The target was a MIP18 family-like domain-containing protein from the Bacteroidota/Chlorobiota group.

Target sequence: MDDSQPSSAERAQDSSTSQPAEVQVGSRTITVETELEVRLWEALKQCYDPEIPVNIVDLGLVYNLNLDEVIPGEANVFVTMTLTAPGCGMGPMIAADVRRRVQQVRGVQNVKVDLVFEPSWNPAMMSEAAKLMLNFG

Starting nanobody sequence: EVQLVESGGGLVQPGRSLTLSCAASGFTISGSLVGWYRQAPGKQRELVAAIFGAVAFYADSVKGRFTISRDNAKNSIYLQMNSLRPEDTALYYCAALDSPKDKVYWGQGTQVTVSS

The two are predicted to dock like this:
């Protein structure tokens, strides 16, 4: 007969609320609750503006990342983002790169990328390190 | 402890070439924005060249003359500077963006002086 007294269950319950991940998103630090969200932000940090040598997350171009979980570990993903200037001809190309990279993340079913222009992007939305490297201080 | 160490600067005549090197320790440069900056006396620091992913960026004043490259196995970046001119005289330093920590690491700089 096995030993059915797992005393570690109390410690596991206590530790489940102590592991939020923090992600720097432009000038903001956010707390994310799932490993899928962490992987999605990491994938978004691989997308870059071809004219500004900084990824779109550090530039503050990603306004929202929303997940609609279909089953545990699988979600539809909605990315709301902007551009550094309205009328930039690279918008569709950047959005297509975002869609492709997000689609490659394990657990992603469908991806929608919305380009919006309200609120307008401004340099204060960049992370502090990006401001320093780009002389926006 | 993160360190960026530049080398390869010196005094050269106009029209000659130099290669700058920047070795990183305590920080892995692959997948990060890394680049070369310069500051001439009395001027603001300016971006010379940067590389992120497969894309390199250059200041207009150096396009066609300077080439940035990266060697991930050596955790190093390089700046090949050809056809040097007196206006390229500056303190050159490398920098790397640690995006997860929202921090920029800077080297101490290497002096490049272009003079006859």
């Amino acid at each position: 007969m096995d030993d059915s007294q797992p005393s570690s269950a109390e410690r596991a319950q206590d530790s489940s609320t102590s592991q939020p991940a923090e992600v720097q998103v432009g000038s903001r630090t956010i707390t994310v609750e799932t490993e899928l969200e962490v992987r999605l932000w990491e994938a978004l940090k691989q997308c870059y503006d071809p004219e500004i040598p900084v990824n779109i997350v550090d530039l503050g171009l990603v306004y929202n990342l929303n997940l609609d979980e279909v089953i545990p570990g699988e979600a539809n993903v909605f990315v709301t983002m902007t551009l550094t200037a309205p009328g930039c001809g690279m918008g569709p190309m950047i959005a297509a790169d975002v869609r492709r990279r997000v689609q490659q993340v394990r657990g992603v079913q469908n991806v929608k990328v919305d380009l919006v222009f309200e609120p307008s992007w401004n340099p204060a939305m960049m992370s502090e390190a990006a401001k320093l490297m780009l002389n926006f201080g | 402890e993160v360190q960026l160490v530049e080398s390869g600067g010196g005094l050269v005549q106009p029209g000659r070439s130099l290669t700058l090197s920047c070795a990183a320790s305590g920080f892995t440069i692959s997948g990060s924005l890394v680049g070369w900056y310069r500051q001439a006396p009395g001027k603001q620091r300016e971006l010379v060249a940067a590389i992120f992913g497969a894309v390199a960026f250059y200041a207009d004043s150096v396009k066609g003359r300077f080439t940035i490259s990266r060697d991930n196995a050596k955790n190093s970046i390089y700046l090949q500077m050809n056809s040097l001119r007196p206006e390229d005289t500056a303190l050159y330093y490398c920098a790397a963006l640690d995006s997860p920590k929202d921090k920029v690491y800077w080297g101490q700089g290497t002096q490049v002086t272009v003079s006859s």

All structures and binding outcomes described here were computed, and none was measured.

With Leu33→Ile in CDR1, the binder's predicted affinity fell. Leu33 had packed against the target's Pro53 and Met133, whereas the isoleucine design could not be placed reliably. Branching closer to the backbone may have fitted poorly between those residues. The starting design remained the parent sequence, the best so far and the basis for the next mutation.

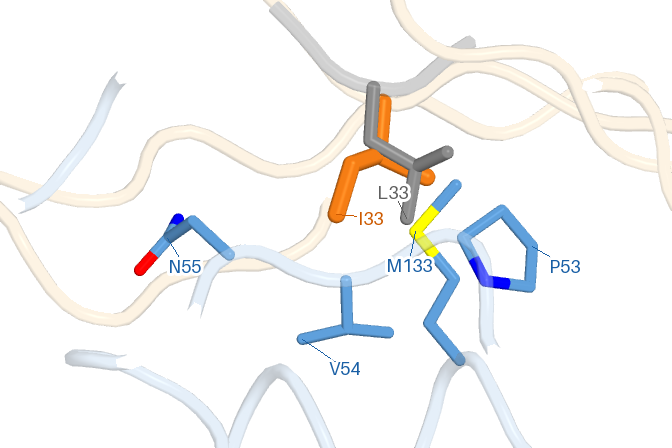
Leu33→Ile is shown with the old side chain gray, the new one orange, and target Pro53, Val54, Asn55 and Met133 blue. Here and below, any dashes link polar atoms that lie close in one sampled model; the text goes by what most predictions agree on, which may be fewer bonds.

Asp102→Arg in CDR3 was assessed next, and the design was predicted to fall far short of the parent sequence. Asp102 had touched target Gln24 and hydrogen-bonded to Ser127 and the backbone of Glu128 and Ala129. No dependable pose emerged for arginine, whose long, positive side chain probably could not replace a compact hydrogen-bond acceptor.

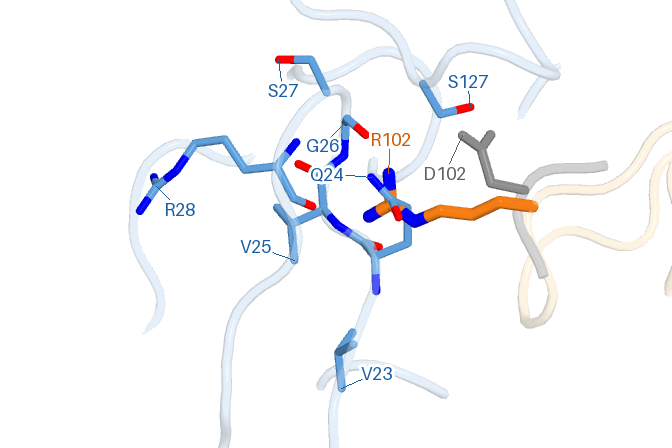
Asp102→Arg is overlaid on the parent's pose near target Gln24, Arg28 and Ser127.

Carrying Lys103→Pro, the binder was expected to attach far less firmly. Lys103 had only grazed target Ala129, so lost contact hardly explained the result. The variant's placement was uncertain, but proline's rigid backbone may have distorted CDR3 beside the binder's Asp102.

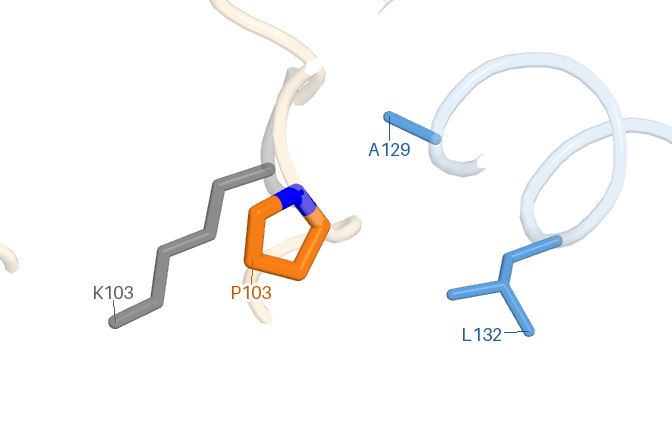
Lys103→Pro is overlaid on the parent's pose near target Ala129 and Leu132.

With Leu97→Pro, also in CDR3, predicted affinity dropped sharply. Leu97 had made hydrophobic contact with target Ala129 and Met133, and the proline design gave no trustworthy complex. Proline presumably lacked the reach to cover this patch and may also have bent the base of the loop.

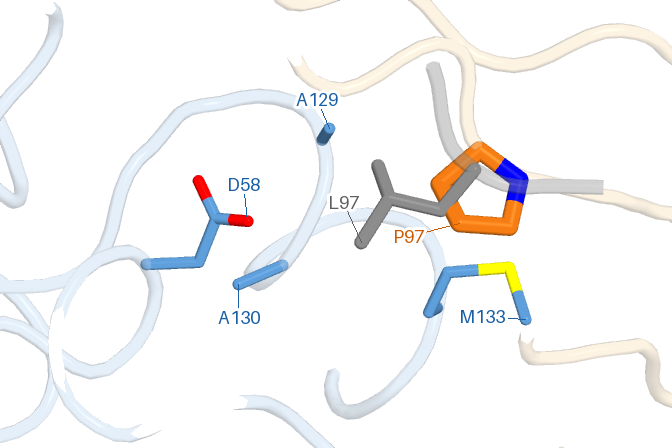
Leu97→Pro is shown with target Asp58, Ala129, Ala130 and Met133.

When Phe52→Tyr in CDR2 was assessed, the design underperformed the parent sequence in the prediction. Phe52 had rested against target Tyr48 and Asn55. The added hydroxyl may have lacked room or a polar partner, though no reliable pose was available to check this.

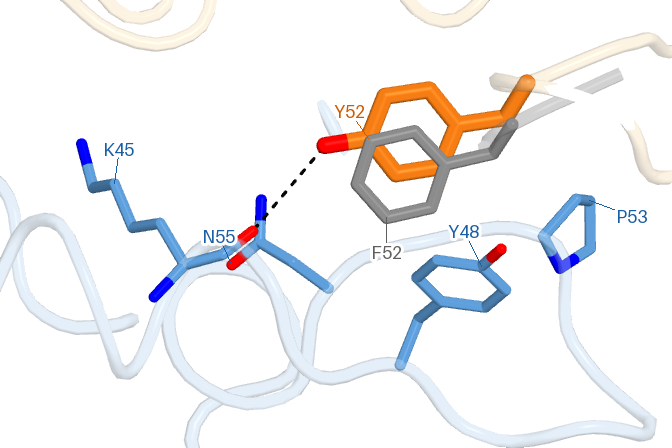
Phe52→Tyr is shown with target Lys45, Tyr48, Pro53 and Asn55.

Carrying Leu33→Ala, the binder was predicted to attach much more firmly. Alanine touched target Val54 in place of leucine's Pro53 and Met133, and the binder's Val104 also lost its contact with Met133. Together with the isoleucine result, this suggested a tight spot where a small side chain let the surfaces settle together. This design became the parent sequence.

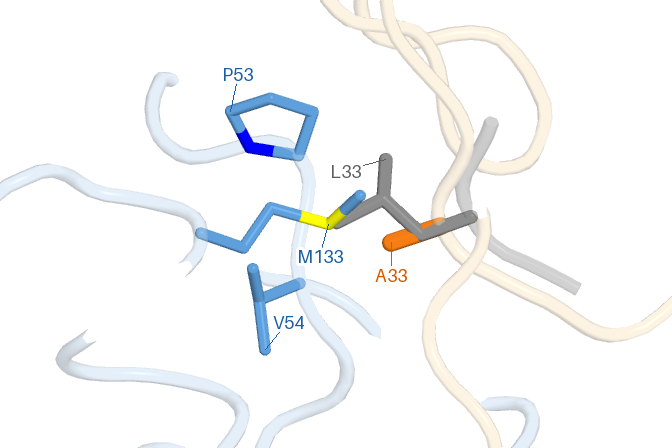
Leu33→Ala is shown with target Pro53, Val54 and Met133.

With Asp102→Met, computed affinity fell steeply. In the new parent, aspartate had still hydrogen-bonded to target Ser127 and the backbone of Glu128 and Ala129, while the methionine design had no well-defined binding position. Because methionine is neutral, the loss it shared with arginine pointed to missing hydrogen bonds more than to positive charge alone.

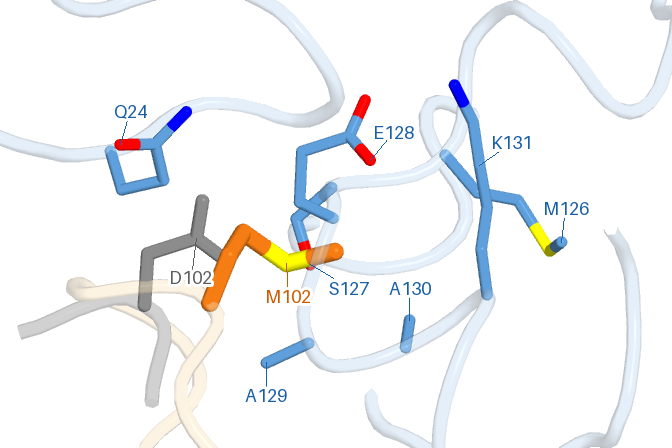
Asp102→Met is overlaid on the parent's pose near target Gln24, Ser127, Glu128 and Ala129.

On assessment, Ser99→Asp in CDR3 was predicted to perform far below the parent sequence. The serine had hydrogen-bonded to both Lys45 and Asp58 of the target. The new contacts could not be established, but a carboxylate that might have suited Lys45 would probably have been repelled by Asp58.

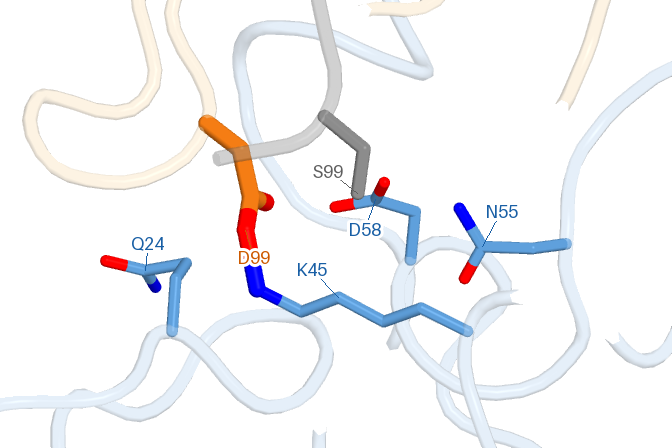
Ser99→Asp is shown with target Gln24, Lys45, Asn55 and Asp58.

Carrying Gly53→Met in CDR2, the binder was expected to hold the target more firmly. Glycine had scarcely reached target Tyr48, whereas methionine packed against it. A flexible, sulfur-containing side chain sits well on an aromatic ring, and it likely filled space that glycine had left empty. The mutation joined Ala33 in the parent sequence.

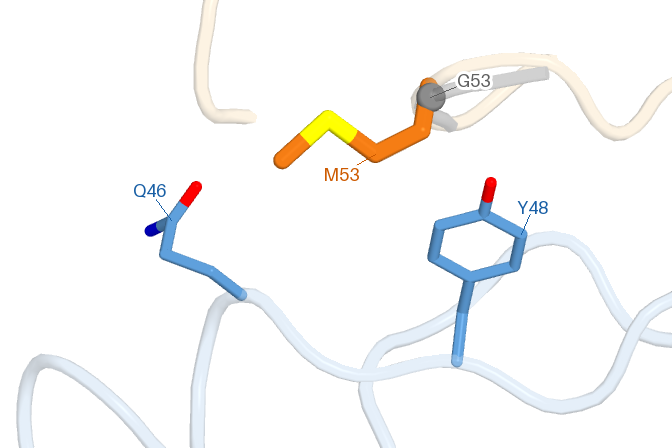
Gly53→Met is shown with target Gln46 and Tyr48.

With Val55→Gly in the same loop, predicted affinity held roughly steady. Valine had contacted target Tyr48 and the stretch from Pro50 to Pro53. Glycine only brushed Tyr48, and the binder's Trp106 lost its contact with target Leu132. Relief of crowding or backbone strain may have offset the lost packing. The parent sequence was unchanged.

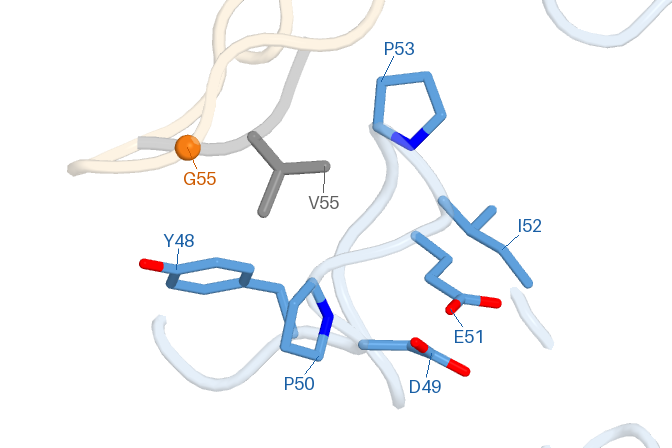
Val55→Gly is shown with the target loop from Tyr48 to Pro53.

Val55→Ala was assessed in turn, and the design was predicted to outperform the parent sequence. Alanine kept valine's contacts with target Tyr48, Pro50 and Pro53 while giving up Glu51 and Ile52, and the binder's neighbouring Ala54 gained contact with Tyr48. A methyl group seemed to preserve packing that glycine had lost, without valine's bulk. The mutation was carried forward.

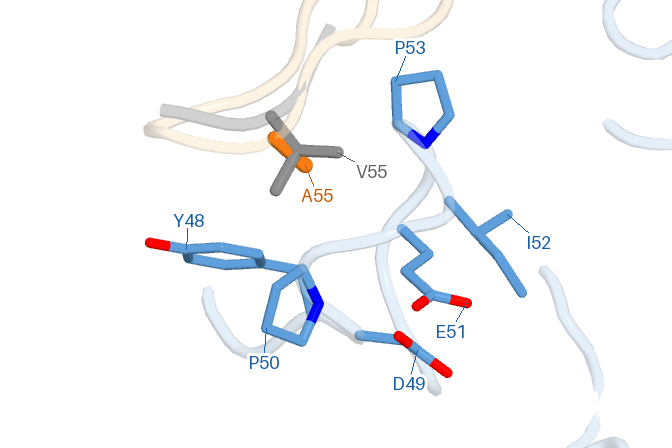
Val55→Ala is shown with the target loop from Tyr48 to Pro53.

Carrying Phe57→Tyr in CDR2, the binder was predicted to attach about as firmly as before. Both rings lay against target Pro53, so the aromatic contact apparently served equally well with or without a hydroxyl, unlike at binder position 52. The parent sequence kept phenylalanine.

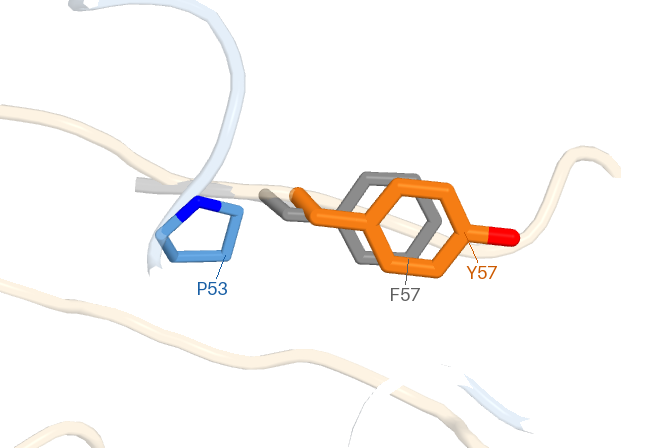
Phe57→Tyr is shown with target Pro53.

With Leu97→Ile, modelled affinity fell a long way. Isoleucine retained contact with target Ala129 and Met133 but lost Ala130, while the binder's Asp102 gained packing against target Ser127. These modest shifts did not fully explain so large a drop. Together with the proline result, they suggested that leucine's particular shape mattered beyond its hydrophobicity.

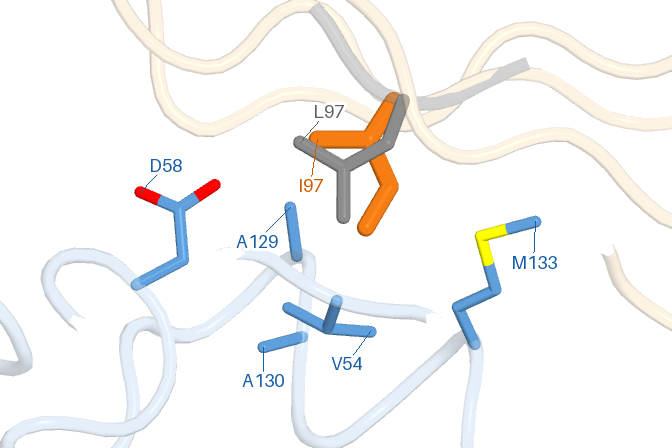
Leu97→Ile is shown with target Val54, Asp58, Ala129, Ala130 and Met133.

When Asp102→Gln was assessed, the design was predicted to trail the parent sequence. Glutamine kept the contact with target Gln24 and the hydrogen bond to Ser127, and added one to Asp58. However, it lost the packing on Glu128 and the bonds to the Glu128 and Ala129 backbone, and the binder's Leu97 no longer touched target Ala130. Partial hydrogen bonding may explain why it cost less than arginine or methionine had in earlier parents.

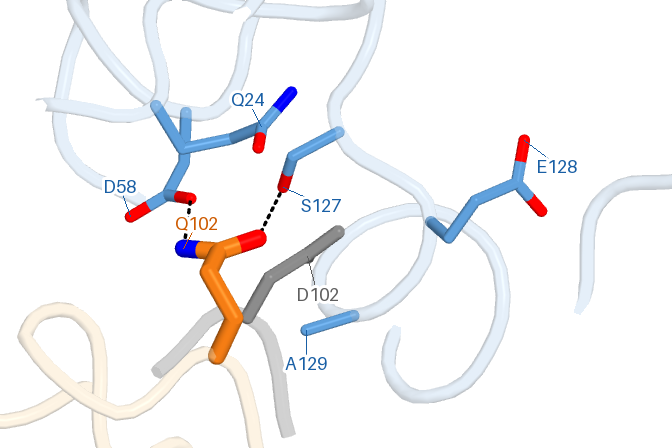
Asp102→Gln is shown with target Gln24, Asp58, Ser127, Glu128 and Ala129.

Carrying Ser99→Val, the binder was expected to hold the target far more weakly. The modelled complex was unreliable, but valine has no hydroxyl with which to reproduce serine's bonds to target Lys45 and Asp58. With aspartate also disfavored, this charged pair appeared to need a small group able both to donate and to accept hydrogen bonds.

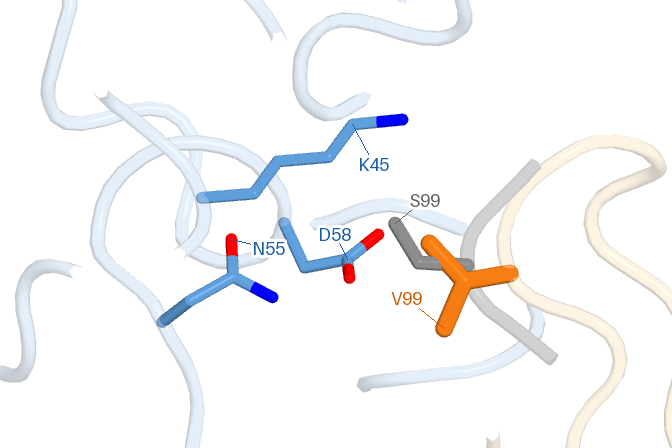
Ser99→Val is shown with target Lys45, Asn55 and Asp58.

The best design overall carried Leu33→Ala + Gly53→Met + Val55→Ala. It was predicted to bind far better than the starting nanobody, and its interface was modelled with confidence.

Final sequence: EVQLVESGGGLVQPGRSLTLSCAASGFTISGSAVGWYRQAPGKQRELVAAIFMAAAFYADSVKGRFTISRDNAKNSIYLQMNSLRPEDTALYYCAALDSPKDKVYWGQGTQVTVSS

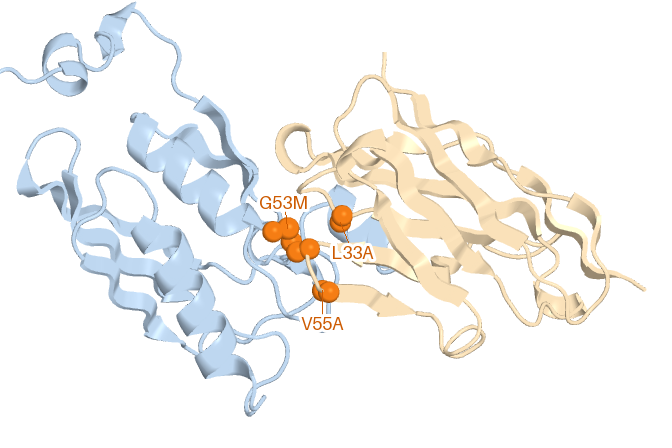
The final complex is shown with the target pale blue, the binder pale orange, and binder Ala33, Met53 and Ala55 as orange spheres.

The predictions favored a binder that fitted closely around the target's loop from Tyr48 to Asn55. This meant alanine at binder positions 33 and 55, methionine at 53 to reach target Tyr48 and Gln46, phenylalanine at 52, and either phenylalanine or tyrosine at 57. In CDR3 they favored Leu97 against the target helix bearing Ala129, Ala130 and Met133, Ser99 between target Lys45 and Asp58, and Asp102 at the start of that helix, where exposed backbone amides typically welcome a carboxylate. The binder's Tyr37, Ala50, Ala54, Val104 and Trp106 also made contact but were never varied.

By the same predictions, the binder residues to avoid were bulky ones at 33, tyrosine at 52, isoleucine at 97, proline at 97 or 103, acidic or nonpolar ones at 99, and replacements at 102 that gave up the hydrogen bonds to the target's backbone.